# Mutating a nanobody against a Nonomuraea anti-sigma factor antagonist

The starting design is a nanobody modelled against an anti-sigma factor antagonist from Nonomuraea, possibly a single domain of that protein. All structures and binding effects described here are computed, and none has been measured.

Target sequence: MIVRPDGEGTVLLAGELDTLGARVLREHLESWFLRPSGRRLVLDASAVTFMDVAGLRVLVWAHERLGESGGELVLRRPAHPVLRLLDVCGPHGLVIDLD

Starting nanobody: QVQLQESGGGLVQAGGSLRLSCAVSGIPVSLLDVYWYRQAPGKQRELVAIILTRGTIYYADSAKGRFTISRDNTKNTVYLQMDNLKPEDTAVYYCNAFFGLAEYWGQGTQVTVSS

Structure prediction before any mutation:
């Protein structure tokens, strides 16, 4: 799992959002949340090749964390594995942007 | 053997309508996540619309309010209804489908919108 900042408030995700990938993402976002940052976080999920429930839990956690501070999480261009899991498990209020 | 075949493309004047079909053989369409993409000459392929196995639908901004994706399980076909067509909608349109991790593509159908 690769987690890479790509400008202000955007993070690029690549690889597998499984148990290990979810831990990597969570550690990165915990660090990101400690900094003074905007209220909008964009996760570009176009290069995600796999996602399971561990990955979904991290996305929901980040969504709720941003919501508590009046912010917003956007999943941008989610790859098929991300959309498939959201369809099966429900979207949990996550915002999708295909553009 | 799973196969996807697009049809319904053609030449239409701006403001007109077309309905594209993605006919599926080899598997019930109800088991597929189906995507419509398009690619204009000299441009990167872009996503237009999605219909997932459980019926969830997404649209790209360029399609919202003008295009409608739907699925007919009795005809084993996914449709893209395109209304109020514009010259910038001119492209080859592809259907793409997933059965789990297995990915399938159609050959594409040309849509040409004249001004």
């Amino acid at each position: 799992m690769i987690v890479r900042p790509d400008g202000e408030g955007t993070v690029l995700l690549a690889g597998e959002l499984d148990t290990l990938g979810a831990r990597v993402l969570r550690e990165h976002l915990e660090s990101w949340f400690l900094r003074p940052s905007g209220r909008r976080l964009v996760l570009d999920a176009s290069a995600v090749t796999f996602m399971d429930v561990a990955g979904l839990r991290v996305l929901v956690w980040a969504h709720e964390r941003l919501g508590e501070s009046g912010g917003e999480l956007v999943l941008r261009r989610p790859a098929h594995p991300v959309l498939r899991l959201l369809d099966v498990c429900g979207p949990h209020g996550l915002v999708i942007d295909l553009d | 053997q799973v196969q996807l075949q697009e049809s319904g493309g053609g030449l239409v004047q701006a403001g007109g309508s077309l309905r594209l079909s993605c006919a599926v053989s080899g598997i019930p369409v109800s088991l597929l996540d189906v995507y419509w993409y398009r690619q204009a000459p000299g441009k990167q392929r872009e996503l237009v619309a999605i219909i997932l196995t459980r019926g969830t639908i997404y649209y790209a901004d360029s399609a919202k309010g003008r295009f409608t994706i739907s699925r007919d399980n009795t005809k084993n076909t996914v449709y893209l209804q395109m209304d109020n067509l514009k010259p910038e909608d001119t492209a080859v349109y592809y259907c793409n489908a997933f059965f789990g991790l297995a990915e399938y593509w159609g050959q594409g159908t040309q849509v040409t919108v004249s001004s």

Numbering is sequential along each chain. The nanobody sits against a target helix bearing His80, Leu83, Arg84, Asp87 and Val88, and against the target's tail, Ile96 to Asp99. Its CDR1 and CDR3 loops gather around His80, CDR2 reaches from Asp87 to the tail, and framework residues meet Leu98 and Asp99.

Each candidate is made from the template, the best design so far, and compared with it.

## Aspartate 33 to tyrosine

Tyrosine at this CDR1 position is expected to enhance affinity greatly. Aspartate rests on target His80 but lies near the similarly charged Asp87. Tyrosine lies against His80, Arg84 and Asp87 and hydrogen-bonds to Asp87. Less repulsion and broader packing probably outweigh the CDR2 contacts lost with target Leu83 and Asp87. This candidate becomes the template.

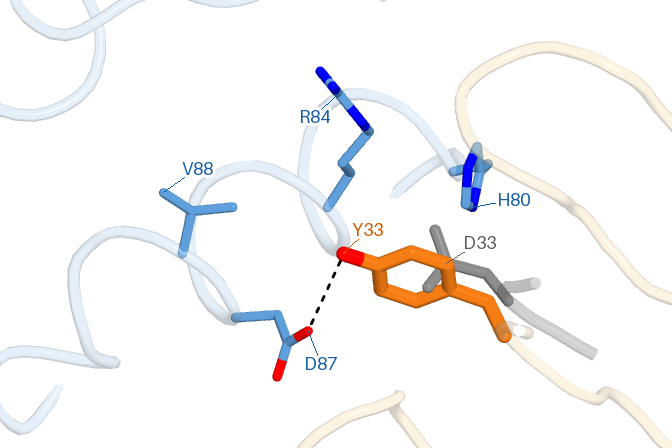
Aspartate 33 (old, gray) to tyrosine (new, orange), with target His80, Arg84, Asp87 and Val88 (blue). Dashes in these pictures mark polar contacts in a single prediction; the discussion ignores those that don't recur across predictions.

## Phenylalanine 98 to alanine

With alanine at this CDR3 position, predicted affinity falls sharply. The ring that rests on target His80 is gone, and the nanobody can no longer be placed reliably, which suggests that the ring helps anchor it.

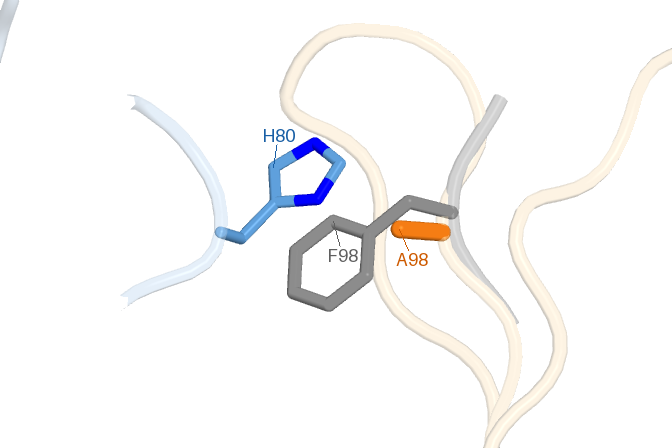
Phenylalanine 98 to alanine, beside target His80.

## Leucine 52 to arginine and threonine 53 to asparagine

These CDR2 mutations are predicted to be very harmful. In the template, Leu52 leans on target Asp87 and Thr53 hydrogen-bonds to it. Although arginine could in principle pair with that acid, no dependable binding mode emerges, and neither mutation can be blamed alone.

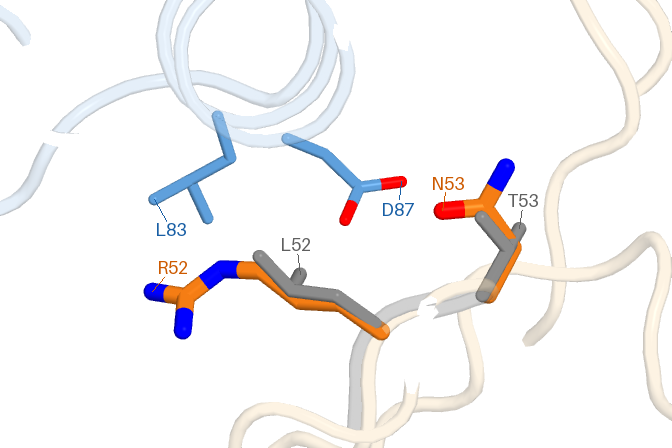
Leucine 52 to arginine and threonine 53 to asparagine, overlaid on the template's pose near target Leu83 and Asp87.

## Phenylalanine 98 to histidine

The histidine candidate is predicted to bind much more weakly. Its ring still meets target His80, but binder Tyr35 stops packing there and Gly100 loses its backbone hydrogen bond to it. A smaller, more polar ring may support these neighbors poorly.

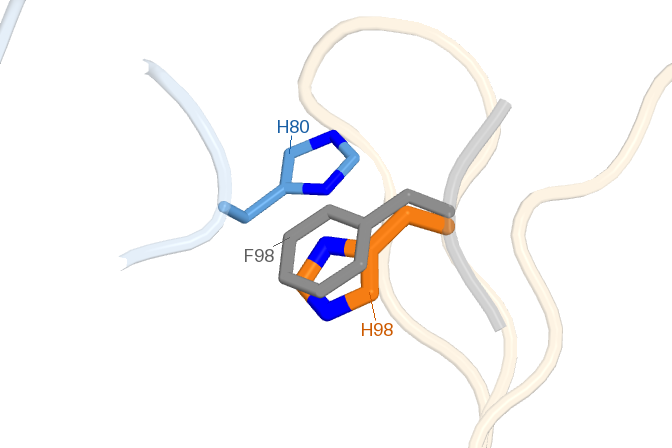
Phenylalanine 98 to histidine, beside target His80.

## Leucine 101 to aspartate

Aspartate in this part of CDR3 is predicted to improve binding. Leucine has no consistent target contact, and aspartate only grazes His80 and Arg84. Elsewhere, binder Thr53 and Arg54 gain hydrogen bonds to target Asp87 and the Val88 backbone, respectively, while Tyr35 loses packing against His80. Attraction to the positive Arg84 may contribute. Asp101 is carried forward.

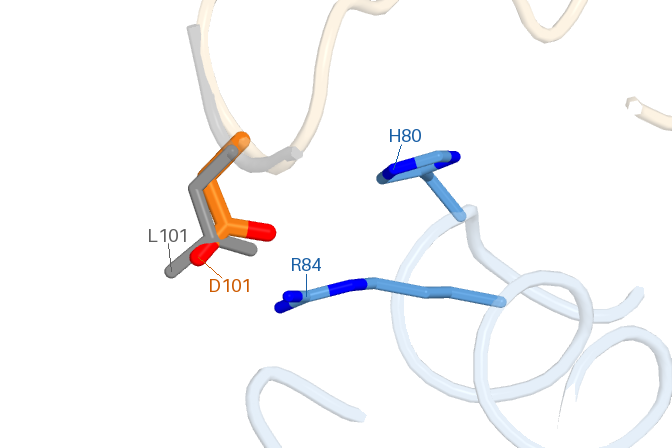
Leucine 101 to aspartate, with target His80 and Arg84.

## Phenylalanine 98 to arginine and aspartate 101 to serine

This pair is expected to reduce affinity severely. The modelled complex becomes too uncertain to show new contacts. Losing the ring against target His80 could be responsible, as could making CDR3 more positive near target Arg84.

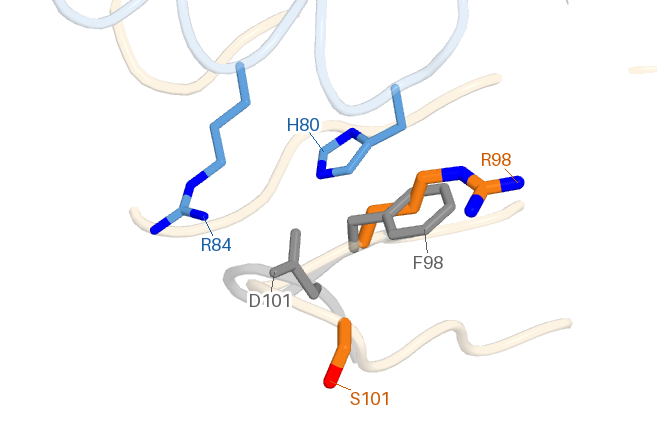
Phenylalanine 98 to arginine and aspartate 101 to serine, overlaid on the template's pose near target His80 and Arg84.

## Phenylalanine 98 to tyrosine

Tyrosine here is predicted to be harmless, with no clear benefit. It lies against target His80 as phenylalanine does, so the added hydroxyl appears to be tolerated. The template keeps Phe98.

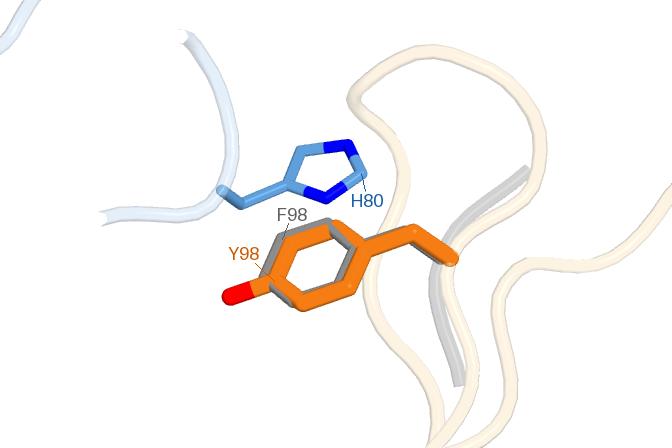
Phenylalanine 98 to tyrosine, beside target His80.

## Leucine 52 to tryptophan and phenylalanine 98 to glycine

Predicted affinity falls steeply with these mutations. Tryptophan adds bulk where leucine meets target Asp87, while glycine removes the side chain against target His80. No reliable placement results. Given the earlier alanine candidate, loss of the ring might suffice to explain this.

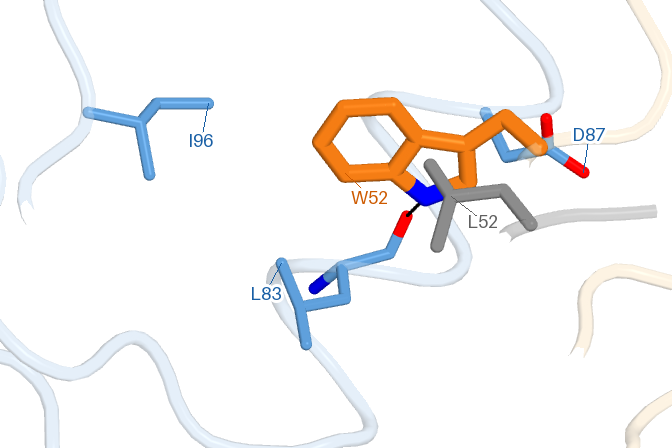
Leucine 52 to tryptophan, with target Leu83, Asp87 and Ile96.

## Tyrosine 58 to leucine and phenylalanine 98 to leucine

Leucine at both positions is predicted to impair binding greatly. The template's Tyr58, in CDR2, covers target Leu83, Ile96 and Leu98, while its Phe98 meets His80. The candidate has no well-defined orientation, suggesting that hydrophobicity alone cannot replace at least one of these rings.

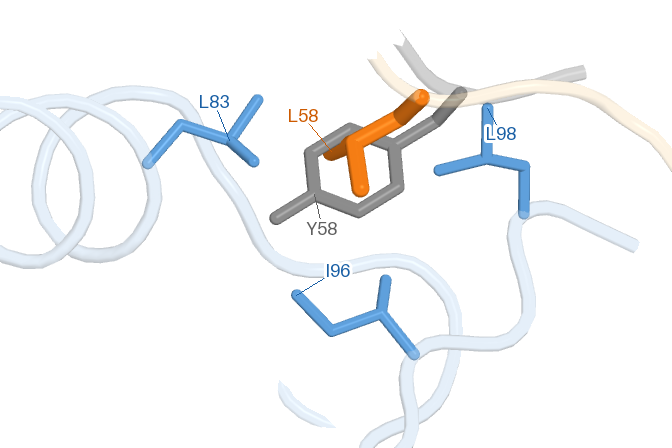
Tyrosine 58 to leucine, with target Leu83, Ile96 and Leu98.

## Phenylalanine 98 to serine and glycine 100 to aspartate

This candidate is predicted to bind far more weakly. Both original CDR3 residues hold target His80, Phe98 with its ring and Gly100 with its backbone. Serine removes the ring and aspartate may restrict the loop, but the model is too uncertain to separate these effects.

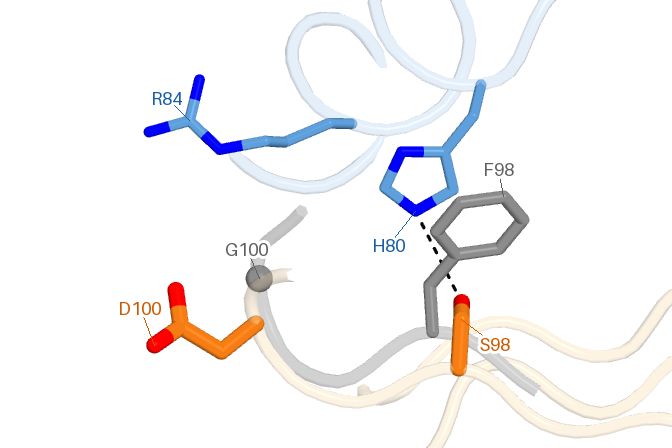
Phenylalanine 98 to serine and glycine 100 to aspartate, with target His80 and Arg84.

## Tyrosine 35 to phenylalanine

Removing this CDR1 hydroxyl is expected to reduce affinity sharply. The ring still touches target Leu83, but its hydrogen bond to His80 disappears, as does the bond from binder Tyr33 to target Asp87. Keeping a bulky ring here without its polar tip may leave His80 short of a partner.

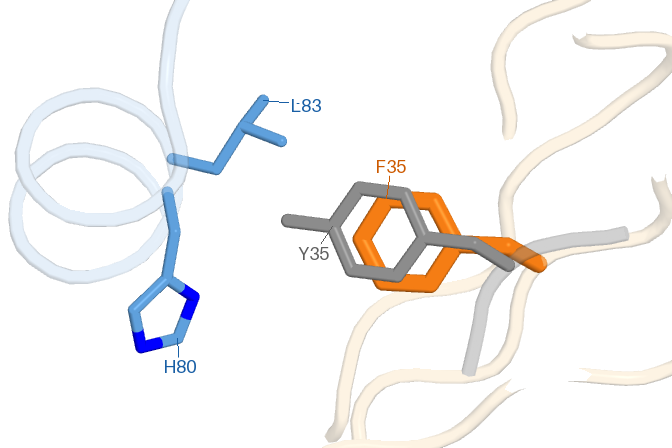
Tyrosine 35 to phenylalanine, with target His80 and Leu83.

## Tyrosine 33 to phenylalanine and threonine 53 to tryptophan

Together these mutations are predicted to be very harmful. Both remove hydroxyls that hydrogen-bond to target Asp87, and tryptophan adds considerable bulk. Either change might explain why the nanobody finds no convincing position.

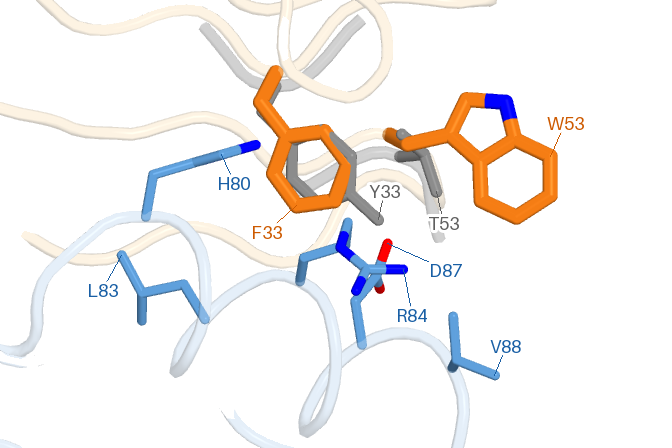
Tyrosine 33 to phenylalanine and threonine 53 to tryptophan, with target His80, Leu83, Arg84, Asp87 and Val88.

## Tyrosine 33 to asparagine

With asparagine, predicted affinity falls a long way. Where tyrosine spreads across target His80, Arg84 and Asp87, the short amide only brushes them. Tyrosine's value therefore seems to involve reach and surface, beyond being uncharged.

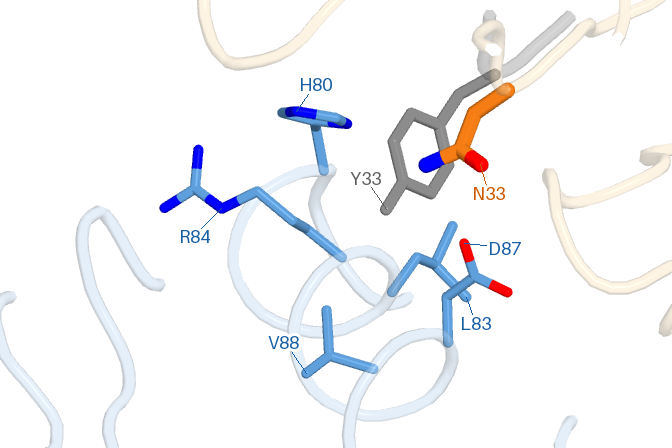
Tyrosine 33 to asparagine, with target His80, Leu83, Arg84, Asp87 and Val88.

## Tyrosine 58 to isoleucine

Isoleucine is predicted to impair binding severely. It keeps contact with target Ile96 and Leu98 but misses Leu83. The shorter, branched side chain probably covers this hydrophobic patch less well than a flat ring.

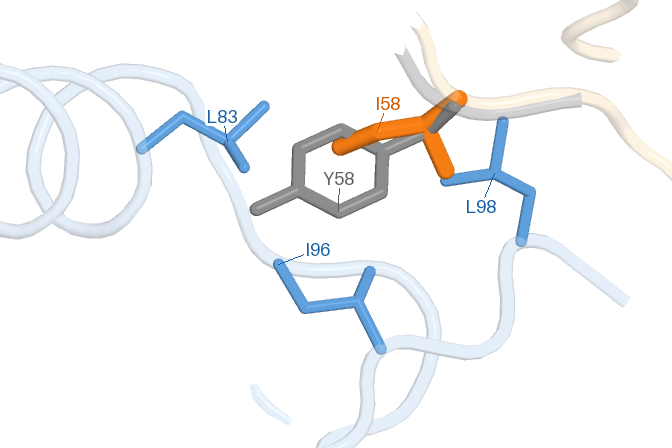
Tyrosine 58 to isoleucine, with target Leu83, Ile96 and Leu98.

## Tyrosine 35 to serine and phenylalanine 98 to tyrosine

This candidate is predicted to bind more tightly. Ser35 gives up tyrosine's contacts with target His80 and Leu83, while Tyr98 stays against His80. Binder Tyr33 now hydrogen-bonds to His80 and touches Leu83, and Asp101 also bonds to His80. Tyr33 loses its hold on target Asp87, and binder Arg54 stops packing there.

Serine, unlike phenylalanine, may leave room for Tyr33 to take over Tyr35's role. Tyr98 alone is predicted to be neutral, but Ser35 is untested alone, so the gain belongs to the pair. Both enter the template.

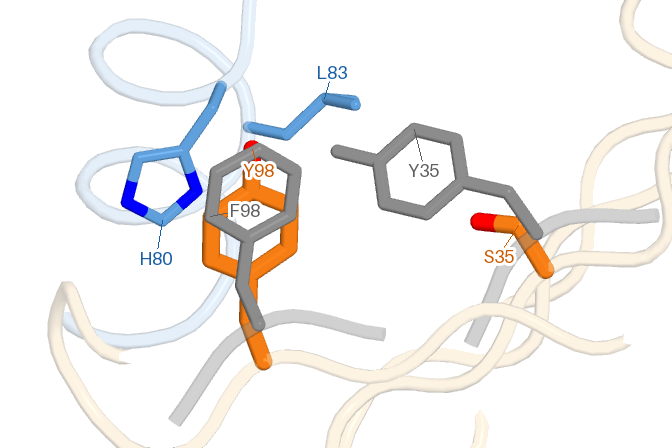
Tyrosine 35 to serine and phenylalanine 98 to tyrosine, with target His80 and Leu83.

## Leucine 52 to histidine

Histidine here is expected to reduce affinity greatly. Leucine rests against target Asp87, whereas the candidate cannot be placed with confidence. A rigid, polar ring may fit this space poorly, though no contacts are available to confirm that.

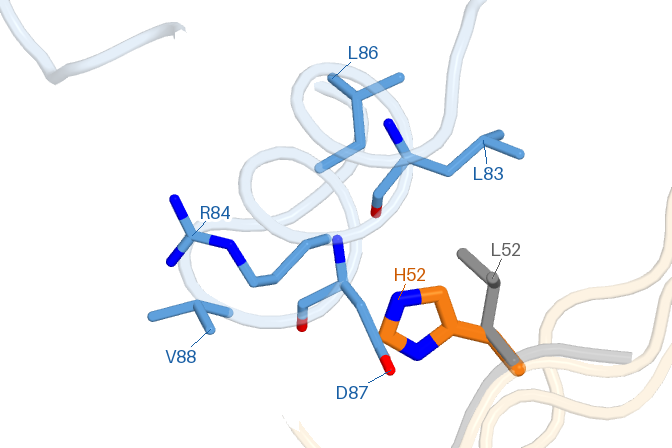
Leucine 52 to histidine, overlaid on the template's pose near target Leu83, Arg84, Leu86, Asp87 and Val88.

## Tyrosine 59 to phenylalanine and tyrosine 98 to phenylalanine

Predicted affinity is essentially unchanged by this pair. Either ring at CDR2 position 59 only skims target Leu98, and either ring at binder position 98 meets target His80. Neither hydroxyl appears important, and the template stays as it is.

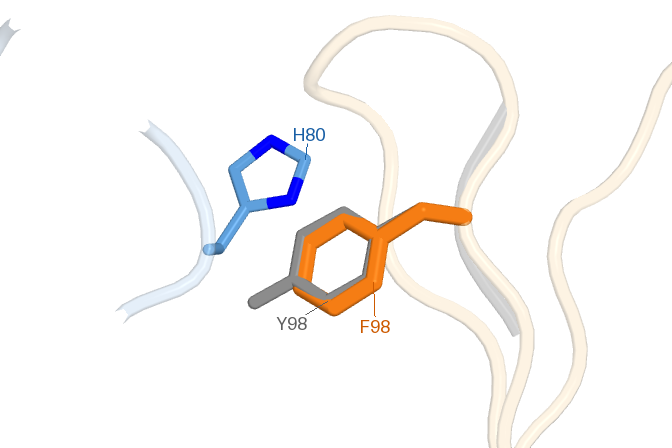
Tyrosine 98 to phenylalanine, beside target His80.

## Tyrosine 33 to glutamine

Glutamine is predicted to be harmful. It reaches target Leu83 but loses tyrosine's contacts with His80 and Arg84. Binder Asp101 also loses its hydrogen bond to His80 and salt bridge with Arg84, and Ile50 parts from Leu83. The tyrosine ring seems to organize its neighbors.

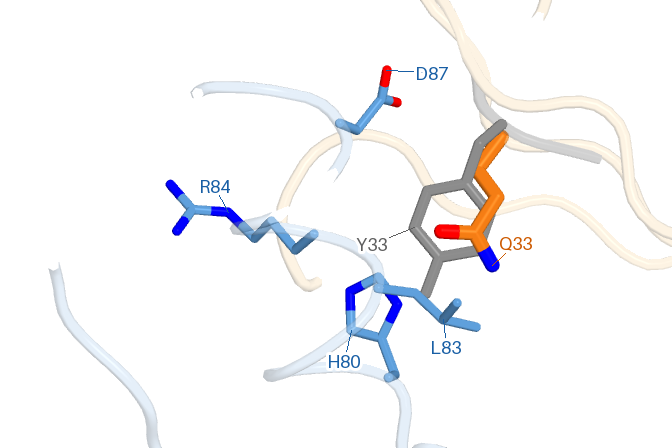
Tyrosine 33 to glutamine, with target His80, Leu83, Arg84 and Asp87.

## Tyrosine 98 to valine

The valine candidate is predicted to bind much more weakly. Valine still touches target His80, but binder Gly100 and Asp101 lose their hydrogen bonds to it. New bonds from binder Glu103 to His80 and from Tyr33 to its backbone apparently do not compensate.

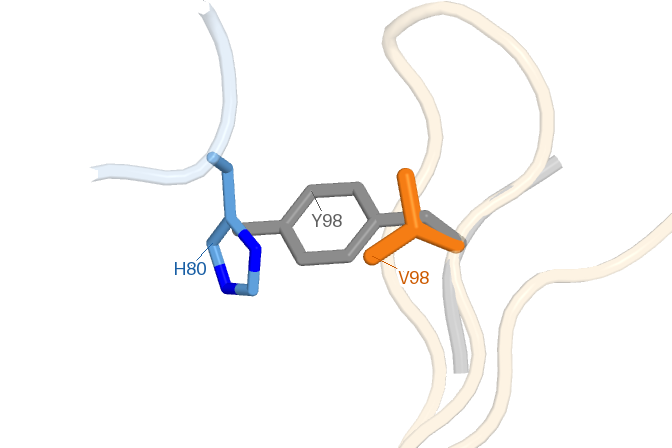
Tyrosine 98 to valine, beside target His80.

## The resulting design

The best design combines aspartate 33 to tyrosine, tyrosine 35 to serine, phenylalanine 98 to tyrosine and leucine 101 to aspartate. Its interface is modelled with confidence, and it is predicted to bind far more tightly than the starting design.

Final nanobody: QVQLQESGGGLVQAGGSLRLSCAVSGIPVSLLYVSWYRQAPGKQRELVAIILTRGTIYYADSAKGRFTISRDNTKNTVYLQMDNLKPEDTAVYYCNAYFGDAEYWGQGTQVTVSS

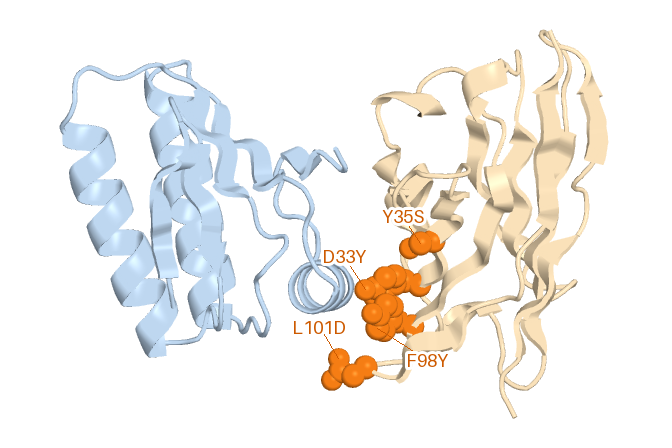
The final complex, with the target pale blue, the nanobody pale orange and the mutated side chains as orange spheres.

## What this target wants from a binder

The predictions favor surrounding target His80 with aromatic rings and hydrogen bonds. On the binder, that means tyrosine at 33, phenylalanine or tyrosine at 98, the backbone of Gly100, and aspartate at 101, which also pairs with target Arg84. A small serine at 35 is favored in the company of Tyr33 and Tyr98.

At target Asp87, the predictions favor keeping the binder's aliphatic Leu52 and hydrogen-bonding Thr53. The hydrophobic patch of target Leu83, Ile96 and Leu98 suits the binder's aromatic Tyr58, supported by Leu47 and Ile50.

The changes to avoid, by these predictions, are an acid or amide at 33, phenylalanine at 35, histidine at 52, isoleucine at 58, and loss of the six-membered aromatic ring at 98.